# An antibody Fv against a LytTR-family DNA-binding domain

The surface covered by this antibody runs from the target's N-terminal segment, across a short helix and a cysteine-containing turn between two strands, to a strand near the C-terminus. It mixes charged side chains with nonpolar patches and exposed backbone. The target is a LytTR family transcriptional regulator DNA-binding domain-containing protein from Eubacteriales, and the sequence may represent one domain of it.

Target sequence: MVENNVESVRENDRYLEAIINRKKRTIPIASIEYVESRGRKIVLHLGCGEMTFYSKISEIEEKLVNNGFVRVHQSFMVRMADISKISRTAIKCGKIEVPVSRRYYGELRKILE

Starting Fv: VH: QVQLVQSGAEVKKPGSSVKVSCKASGGFKDVIAISWVRQAPGQGLEWMGWIFIAEETPNYAQKFQGRVIITADESSNTAYMELNSLKSEDTAVYYCAKATAELVRTGGRTKTELTMIWGQGTMVTVSS VL: DIVLTQTPLSLPVSLGDQASISCRSSQSVVGTFGTTYFHWYLQKPGQSPKLLIYKVDDRASGVPDRFSGSGSGTDFTLKISRVEAEDLGVYFCSQSVSTDQITFGAGTKLELK

The two are predicted to dock like this:
């Protein structure tokens, strides 16, 4: 067996609670790769697909800010540990690139520095 | 460890319906979605549809639209797939599968690791 | 429908060989923000399928590093650096770019010479 000289630590028991179809539901936060707002809906980008429900990104932000997510755009939140590159207009997170708005760019620079 | 346990084998006549159950032994709390996939004897895999547990709204493959009903019951931690108007070409093993994820921290980087757990399969035989 | 064409359909090997399986998609499997929704599954004899690789090159939990995925656009490859007996079975490629159209390749049987 080849040792990779890499430590792996498994984290997660946290859930996002949301009202979906008038019922309180739970979504494992570990499954969320990034969050997108589309109109009046939230799109959770999961490893296996996308999940969509009515909500505001500000409400999702309240629930995710202490779980490793950061708001990067009026319509996007990303996992902070995934950020590999930031510019004034875009942020690279893992294999994806999402826009960064000016409002959030300054705050992100402070947090990441 | 959460397992998916499916209902037992069934023999059905053409024109009838079958409803296969898929129970998550650890419950649905960690389950994002349940997918249904079938495999005819000696053949490949064919996706039928899925349901996000939180939405309770399924998505169906176009081939099965109008014949398949996928549901989930959180109180019993059981998902169901019902296939109507059965034909001999519906003879197959029917699998349910769940997707879960966990965060893995490796060398200062964090990423989501996807895990998929499949049920044991349910053989449905459609014969005259 | 997005058609996935696997080659070869049968791949005889000796233990310890390197193995390579190809899959071509009839159209792009890249989502709006650059995620490539392309996956590999293994079905061992008498068993349910298991996820090996998702999103081109991410190994599923518990999958050894002798498995690697690569590719872009419409051409994808699964490699096994050193085939072991437990690797024998049928390999399927899959795509999930659209939530209502998940498709599989026909399969590649990895078997001993």
């Amino acid at each position: 067996m080849v040792e990779n000289n890499v430590e792996s630590v498994r984290e997660n028991d946290r859930y996002l609670e949301a009202i979906i179809n008038r019922k309180k539901r739970t979504i494992p936060i570990a499954s969320i790769e990034y969050v997108e707002s589309r109109g009046r809906k939230i799109v959770l980008h999961l490893g296996c697909g996308e999940m969509t429900f009515y909500s505001k990104i500000s409400e999702i932000e309240e629930k995710l800010v202490n779980n490793g997510f950061v708001r990067v755009h009026q319509s996007f939140m990303v996992r902070m540990a995934d950020i590999s590159k930031i510019s004034r207009t875009a942020i690279k997170c893992g294999k994806i690139e999402v826009p960064v708005s000016r409002r959030y760019y300054g705050e992100l620079r402070k947090i990441l520095e | 460890q959460v397992q998916l346990v499916q209902s037992g084998a069934e023999v059905k006549k053409p024109g009838s319906s079958v409803k296969v159950s898929c129970k998550a032994s650890g419950g649905f709390k960690d389950v994002i979605a349940i997918s249904w996939v079938r495999q005819a004897p000696g053949q490949g895999l064919e996706w039928m549809g899925w349901i996000f547990i939180a939405e309770e709204t399924p998505n169906y493959a176009q081939k099965f639209q109008g014949r398949v009903i996928i549901t989930a019951d959180e109180s019993s931690n059981t998902a169901y797939m019902e296939l109507n108007s059965l034909k001999s070409e519906d003879t197959a093993v029917y699998y349910c599968a769940k997707a879960t994820a966990e965060l893995v921290r490796t060398g200062g980087r964090t990423k989501t690791e996807l895990t998929m757990i499949w049920g044991q399969g349910t053989m449905v035989t459609v014969s005259s | 429908d997005i058609v996935l064409t696997q080659t070869p359909l049968s791949l005889p090997v000796s233990l310890g060989d390197q193995a390579s399986i190809s899959c071509r998609s009839s159209q792009s499997v890249v989502g709006t923000f650059g995620t490539t929704y392309f996956h590999w599954y293994l079905q061992k004899p008498g068993q349910s399928p298991k996820l090996l690789i998702y999103k081109v090159d991410d190994r599923a939990s518990g999958v050894p590093d002798r498995f690697s995925g690569s590719g872009s656009g419409t051409d994808f490859t699964l490699k096994i650096s050193r085939v072991e007996a437990e690797d024998l079975g049928v390999y399927f490629c899959s795509q999930s770019v659209s939530t209502d159209q998940i498709t599989f390749g026909a399969g590649t049987k990895l078997e001993l010479k």

All structures and changes in binding described here come from a computational model, and none has been measured. Binder residues carry HC (heavy chain) or LC (light chain), and residues without a prefix belong to the target. Numbering is sequential along each chain and follows no antibody scheme. Each mutant is compared with the parent sequence, meaning the best design up to that point.

## The heavy-chain loops and the Lys95 edge

HC Phe52Leu + HC Ala99Phe + LC Asp57Ala lowers predicted affinity. In the parent sequence, HC Phe52 in CDR-H2 lies against Leu46, Gly49, Glu50 and Met51, HC Ala99 in CDR-H3 touches Cys48, and LC Asp57 in CDR-L2 forms a salt bridge with Lys95. The mutant has no reliable modelled pose, so its contacts are unknown. A lost aromatic face, crowding at Cys48 or the missing charge could each contribute.

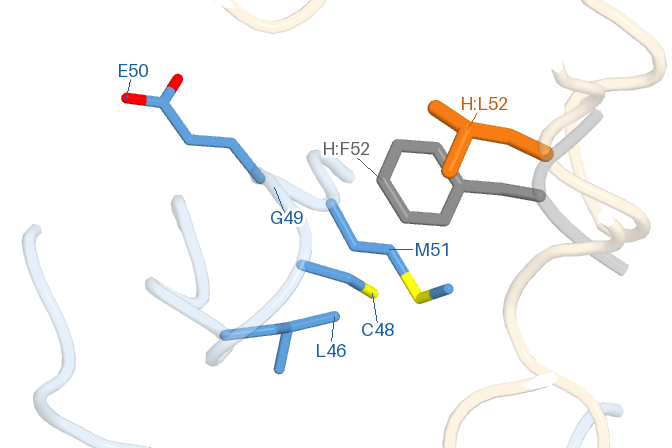
HC Phe52Leu beside Leu46, Cys48, Gly49, Glu50 and Met51, with the old side chain in gray, the new one in orange and target residues in blue. Here and below, any dashes link polar atoms that lie close in one sampled model; only those that persist from model to model count as bonds in the text.

HC Asp30Asn + LC Tyr37Thr + LC Asp58Ser is disfavored by the calculation. Before the edits, HC Asp30 in CDR-H1 hydrogen-bonds to Tyr15, LC Tyr37 in CDR-L1 only grazes Glu50, and LC Asp58 pairs with Lys95. Serine cannot keep that ion pair, and threonine has less reach than tyrosine. The model cannot place this mutant with confidence, and no single edit can be blamed.

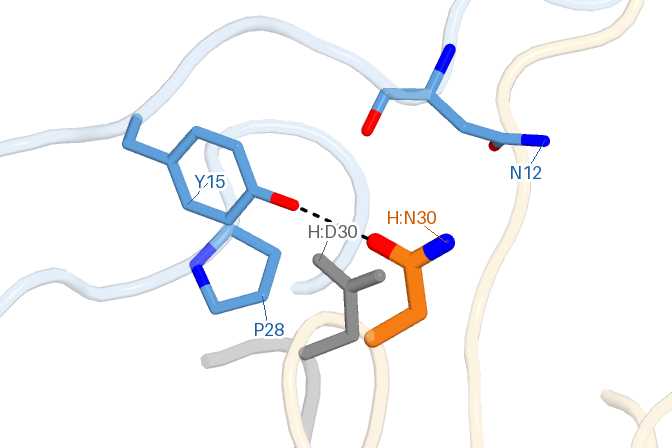
HC Asp30Asn with Asn12, Tyr15 and Pro28.

HC Leu103Gln, made alone, is expected to reduce affinity. This CDR-H3 leucine rests on Ala30 and Arg79 while its backbone hydrogen-bonds to that of Glu11. The mutant's pose is uncertain, but a neutral amide may give up nonpolar packing without gaining a strong interaction in return.

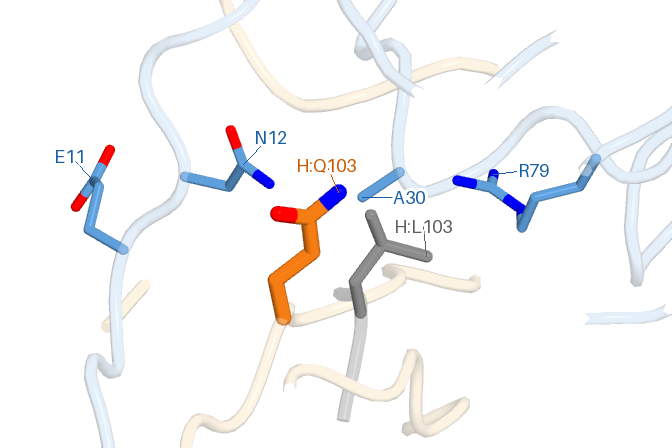
HC Leu103Gln with Glu11, Asn12, Ala30 and Arg79.

With HC Ala54Leu + HC Leu103Ala + HC Thr106Gly, predicted affinity falls sharply. HC Ala54 sits against Arg25 and Met51, with a backbone hydrogen bond to Arg25, and leucine may be too large for that space. The other edits trim side chains that contact the target: HC Leu103 at Ala30 and Arg79, and HC Thr106, which touches Val6 and hydrogen-bonds to Ser8. No dependable pose emerges to test these explanations.

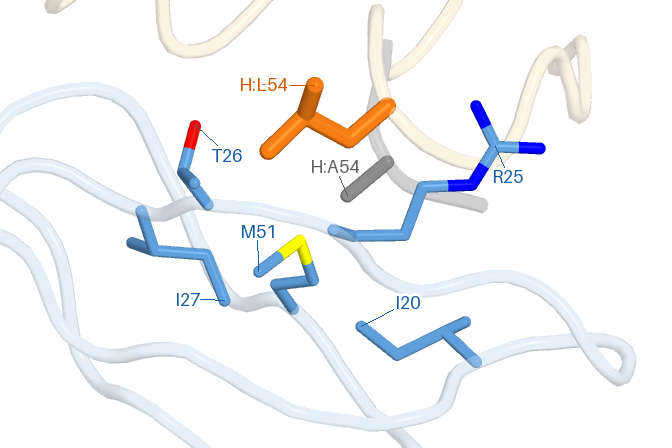
HC Ala54Leu laid onto the earlier design's pose, with Ile20, Arg25, Thr26, Ile27 and Met51.

LC Tyr37Ile + LC Asp57Phe is strongly disfavored by the calculation. Phenylalanine replaces a carboxylate partner of Lys95 with a bulky nonpolar ring, and isoleucine replaces a tyrosine that has little contact with Glu50. Losing the salt bridge is a plausible cost, although the edits are not separated and the pose is again unresolved. The starting design remains the parent sequence.

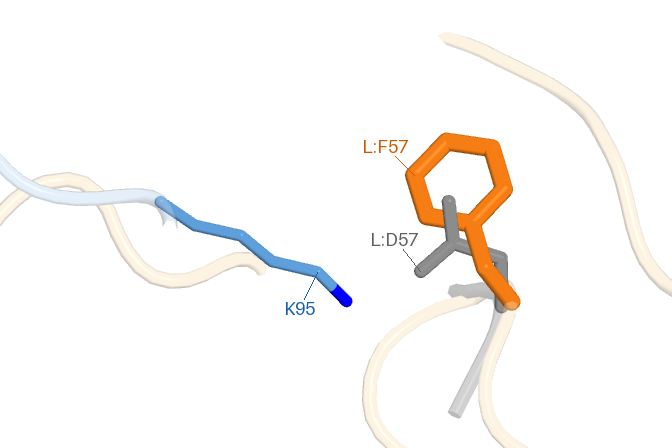
LC Asp57Phe laid onto the earlier design's pose, beside Lys95.

## The Ala30 helix and the Leu46–Glu50 turn

HC Thr112Arg + LC Thr99Asn is expected to enhance affinity greatly. HC Thr112 in CDR-H3 only hydrogen-bonds to the Ala30 backbone. Arginine keeps that bond, reaches the backbones of Ser31 and Leu46, packs along Ser31 and Glu33, and forms a salt bridge with Glu33, though it also approaches the positive Arg79. In CDR-L3, LC Asn99 hydrogen-bonds to the Glu50 backbone, where threonine has no stable contact.

Nearby packing shifts too: LC Phe33 picks up Ile96, for example, while HC Ile32 and HC Ala99 leave Cys48. Both longer polar side chains seem to reach groups that threonine cannot, so the credit belongs to the pair. Both edits enter the parent sequence.

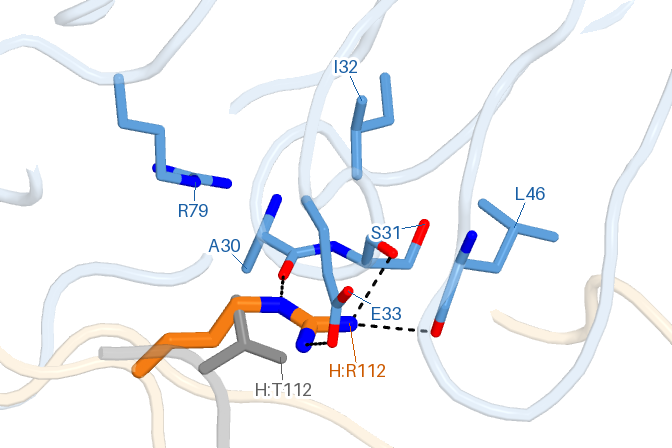
HC Thr112Arg with Ala30, Ser31, Glu33, Leu46 and Arg79.

Predicted affinity rises with LC Tyr37Arg. In the current parent sequence, the tyrosine simply leans on Gly47. Arginine hydrogen-bonds to the backbones of Leu46, Gly47 and Gly49, lies against Gly49 and forms a salt bridge with Glu50, while HC Arg112 gives up its own bond to Leu46. A guanidinium group can donate hydrogen bonds in several directions, which probably suits the exposed carbonyls of this glycine-rich turn. The edit is carried forward.

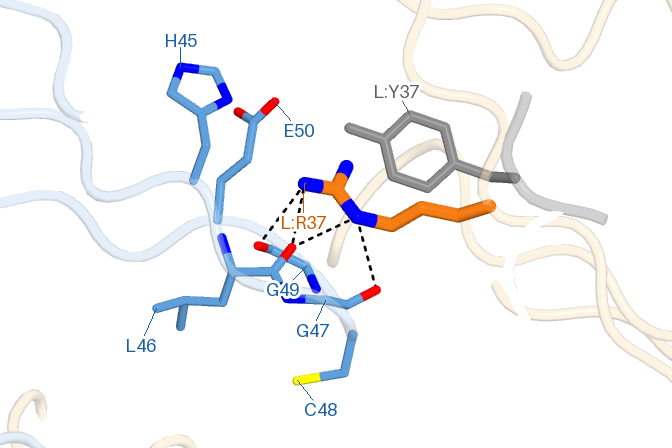
LC Tyr37Arg with Leu46, Gly47, Cys48, Gly49 and Glu50.

## Around Tyr15, Arg14 and Arg79

HC Lys29Arg leaves predicted affinity about the same. Both side chains at this CDR-H1 position lie against Tyr15, and the guanidinium finds no additional partner. The two long basic residues appear interchangeable here, and the parent sequence keeps lysine.

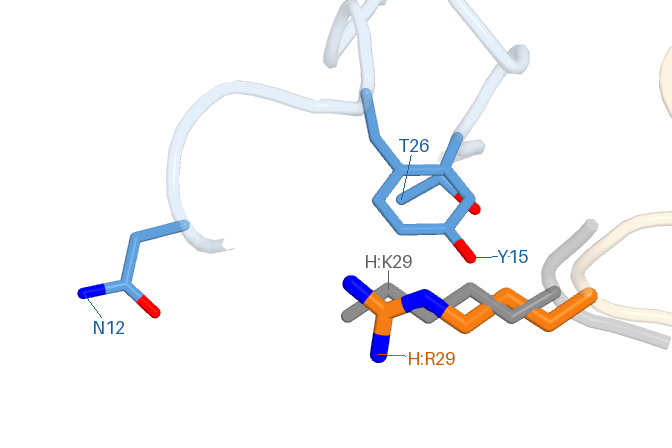
HC Lys29Arg with Asn12, Tyr15 and Thr26.

HC Asp30Asn, now on its own, is neither favored nor disfavored by the calculation. In this model of the parent sequence, the aspartate only brushes Tyr15 and Pro28. Asparagine hydrogen-bonds to Tyr15, while HC Ala54 loses its packing on Arg25. The negative charge thus seems dispensable, which hints that the LC edits cause the earlier loss with HC Asp30Asn, although the background differs. Aspartate stays.

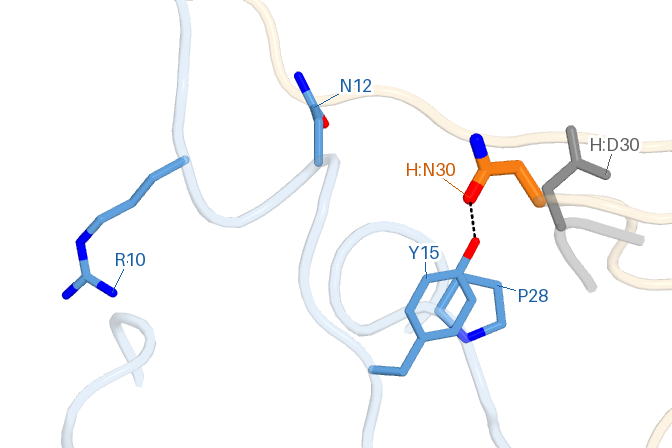
HC Asp30Asn with Arg10, Asn12, Tyr15 and Pro28.

HC Leu103Glu raises predicted affinity. At this stage the leucine contacts only Ala30. Glutamate retains that packing, adds a salt bridge with Arg14 and restores the backbone hydrogen bond with Glu11. Glutamine has nearly the same shape yet lowers predicted affinity in the starting design, so the charge is the likely advantage, with the caveat that the two are tested in different backgrounds. HC Glu103 joins the parent sequence.

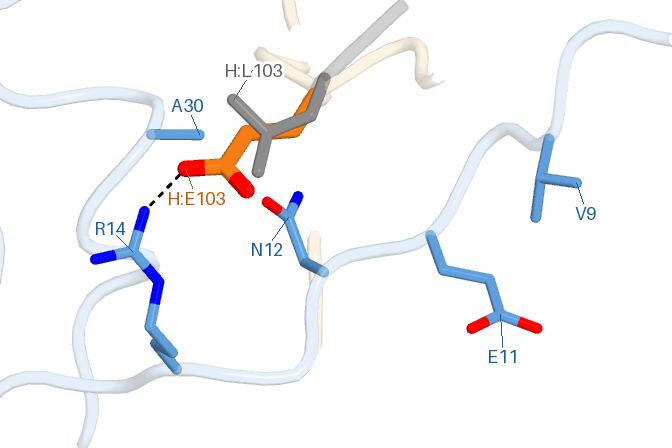
HC Leu103Glu with Val9, Glu11, Asn12, Arg14 and Ala30.

Predicted affinity is essentially unchanged by HC Arg112Tyr. By now the arginine has different modelled partners: it lies against Ala30 and Arg79 and pairs with Asp82, still close to the like charge of Arg79. Tyrosine packs on Arg79 and hydrogen-bonds to it, and HC Thr106 loses its bond to Ser8. Relief of repulsion may offset the lost salt bridge, suggesting that the site accepts more than one kind of large side chain with a polar tip. Arginine is retained.

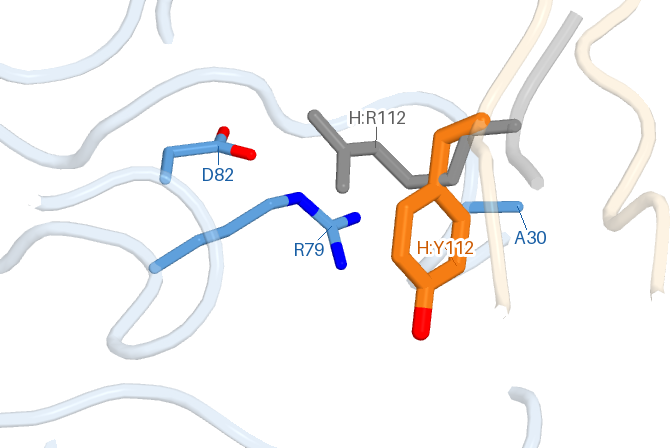
HC Arg112Tyr with Ala30, Arg79 and Asp82.

## The Phe76 patch and the Cys48–Met51 face

HC Glu102Gly + LC Phe33Leu + LC Asn99Leu brings a large fall in predicted affinity. Glycine removes the CDR-H3 salt bridge with Arg10 and scarcely reaches Ala30. LC Phe33 in CDR-L1 sits on Tyr34, Phe76 and Val98 and pairs its backbone with Glu97; leucine keeps Tyr34 and Phe76 and touches Ile96, but loses Val98 and the backbone bond. LC Leu99 packs on Gly49 and Glu50 in place of the hydrogen bond from asparagine.

HC Glu103 also parts from Arg14, and LC Arg37 from Gly47 and Cys48. The added nonpolar contacts apparently cannot make up for these combined losses, though each edit's share is unknown.

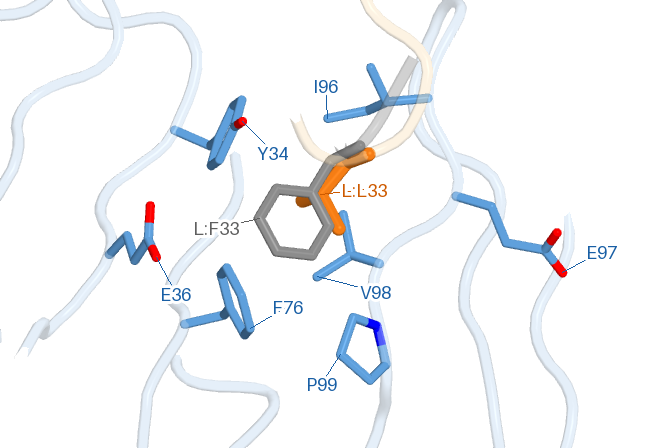
LC Phe33Leu with Tyr34, Phe76, Ile96, Glu97 and Val98.

HC Lys29Gly + HC Phe52Tyr + HC Leu114Ile is expected to reduce affinity substantially. Glycine exchanges packing on Tyr15 for a backbone hydrogen bond to Thr26. HC Phe52 covers Leu46, Cys48, Gly49 and Met51, whereas tyrosine hydrogen-bonds to the Glu50 backbone and rests only on Glu50 and Met51. In CDR-H3, isoleucine largely gives up the contact of HC Leu114 with Gly47.

HC Ile32 also moves from Ser31 and Cys48 to Leu46, and HC Ala54 leaves Met51. Despite the new polar contacts, which include HC Glu74 with Lys23, the edits together seem to loosen the fit around the turn.

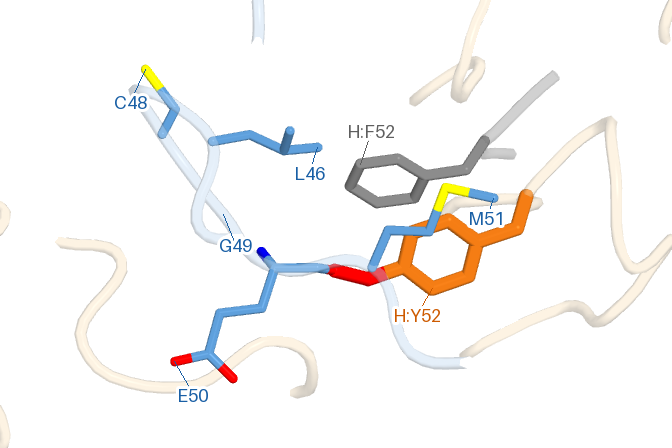
HC Phe52Tyr with Leu46, Cys48, Gly49, Glu50 and Met51.

Predicted affinity falls with LC Arg37Gly. The arginine's hydrogen bonds to the Leu46, Gly47 and Gly49 backbones disappear, along with its packing on Cys48 and Gly49. Glycine makes no lasting contact, and HC Phe52 loses Leu46. This single edit supports the inference that the arginine side chain helps hold the turn.

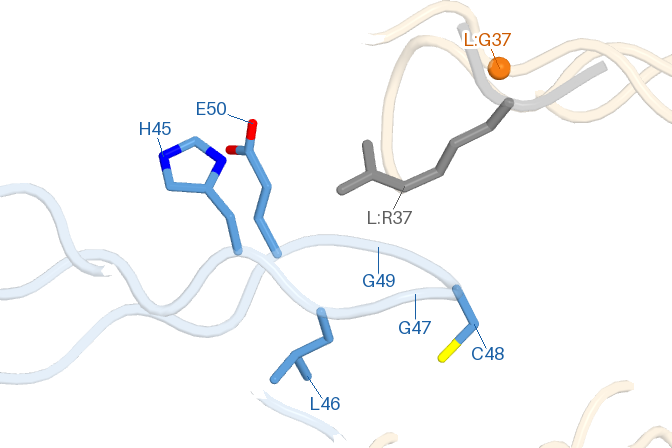
LC Arg37Gly with Leu46, Gly47, Cys48, Gly49 and Glu50.

HC Gly107Arg + LC Phe33Tyr + LC Ser96Thr is favored by the calculation. In CDR-H3, HC Arg107 packs on Val6, which glycine hardly reaches. LC Tyr33 preserves the ring's contacts with Tyr34, Phe76 and Val98 and the backbone bond with Glu97, and extends to Pro99. LC Thr96 in CDR-L3, like serine, only skims Cys48. Wider coverage at Val6 and Pro99 could explain the gain, but no edit is isolated. All three pass into the parent sequence.

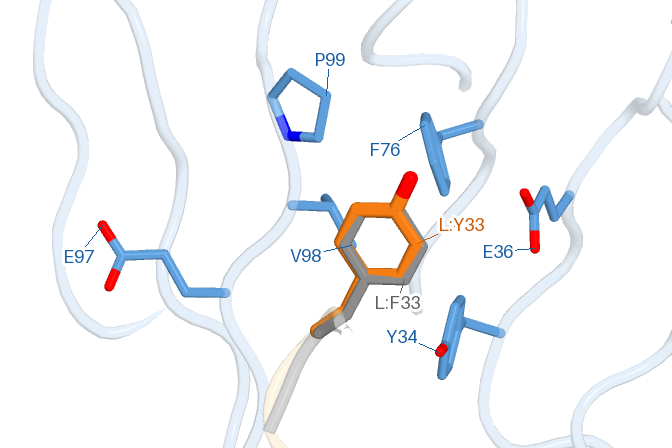
LC Phe33Tyr with Tyr34, Phe76, Glu97, Val98 and Pro99.

## CDR-H1 at Tyr15 and CDR-L1 at the turn

HC Asp30Leu is expected to reduce affinity. Here the aspartate touches Asn12 and hydrogen-bonds to Tyr15, while leucine packs on both without the bond. Farther off, HC Thr106 and HC Arg107 lose Val6, and HC Glu103 moves away from the like-charged Asp13. Since asparagine is tolerated, the position probably prefers a small hydrogen-bonding side chain, charged or not. The edit is dropped.

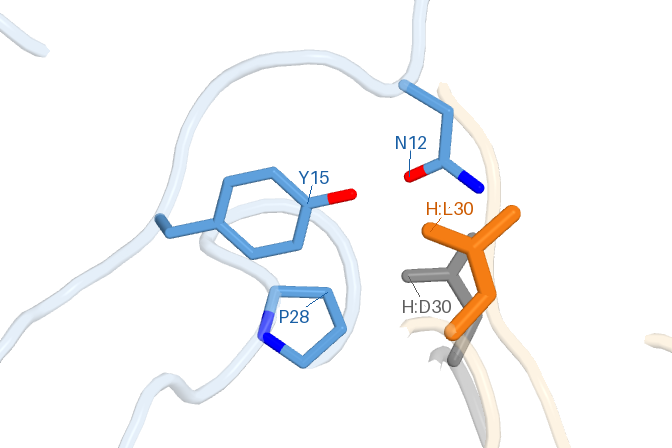
HC Asp30Leu with Asn12, Tyr15 and Pro28.

With LC Arg37Lys, predicted affinity falls steeply. Lysine forms a salt bridge with Glu50 but loses the bonds to the Leu46, Gly47 and Gly49 backbones and the packing on Cys48 and Gly49. Among other shifts, HC Phe52 moves from Cys48 toward Glu50, and HC Ala101 loses its backbone bond to Asn12. Positive charge alone appears insufficient, which points to the shape and hydrogen bonding of the guanidinium. The contacts do not clearly explain why lysine costs more than glycine does in an earlier background. Arginine stays.

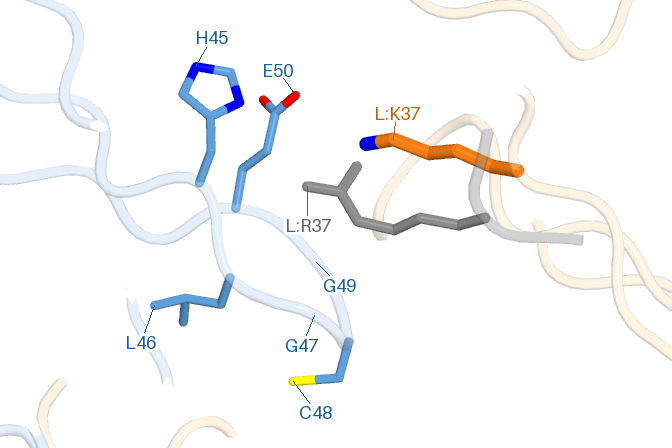
LC Arg37Lys with Leu46, Gly47, Cys48, Gly49 and Glu50.

## The assembled interface

The best design overall carries HC Leu103Glu + HC Gly107Arg + HC Thr112Arg + LC Phe33Tyr + LC Tyr37Arg + LC Ser96Thr + LC Thr99Asn. Its predicted affinity is far above that of the starting design, and its interface is modelled with confidence.

Final Fv: VH: QVQLVQSGAEVKKPGSSVKVSCKASGGFKDVIAISWVRQAPGQGLEWMGWIFIAEETPNYAQKFQGRVIITADESSNTAYMELNSLKSEDTAVYYCAKATAEEVRTRGRTKRELTMIWGQGTMVTVSS VL: DIVLTQTPLSLPVSLGDQASISCRSSQSVVGTYGTTRFHWYLQKPGQSPKLLIYKVDDRASGVPDRFSGSGSGTDFTLKISRVEAEDLGVYFCSQTVSNDQITFGAGTKLELK

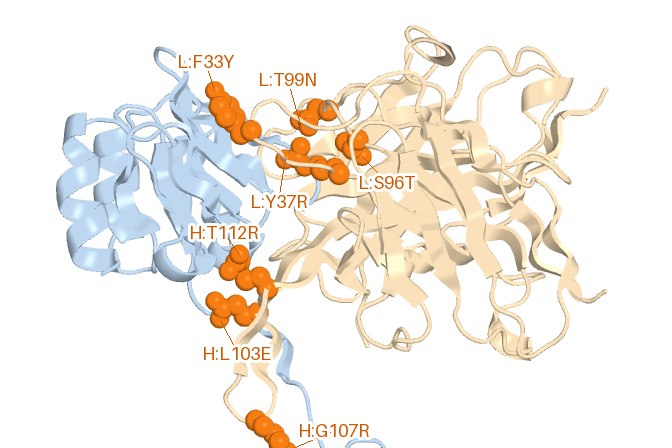
The whole final complex, with the target in pale blue, the binder in pale orange and the side chains that differ from the start as orange spheres.

## What the target asks of a binder

The predictions most clearly favor arginine at LC 37, hydrogen-bonded to the backbone of the Leu46–Gly49 turn, and glutamate at HC 103, facing Arg14. They also favor a small polar residue at HC 30, beside Tyr15. Arginine and tyrosine do about equally well at HC 112, as do lysine and arginine at HC 29.

Evidence from combined edits is less direct. It favors phenylalanine at HC 52 over Cys48–Met51, an aromatic ring at LC 33 on the Tyr34–Phe76–Val98 patch, asparagine at LC 99 for the Glu50 backbone, and acids at LC 57 and LC 58 for Lys95. The salt bridges of HC Glu56 and HC Glu74 with Arg25, HC Glu113 with Arg10, and LC Lys55 with Glu33 appear in both the starting and final models but are untested.

The calculation disfavors lysine or glycine at LC 37, glutamine at HC 103 and leucine at HC 30. It also disfavors the combinations that strip an acid from Lys95 or Arg10, or add bulk at HC Ala54 or HC Ala99. Overall, the predictions favor keeping the aromatic packing while adding polar side chains that reach the target's exposed backbone and opposite charges.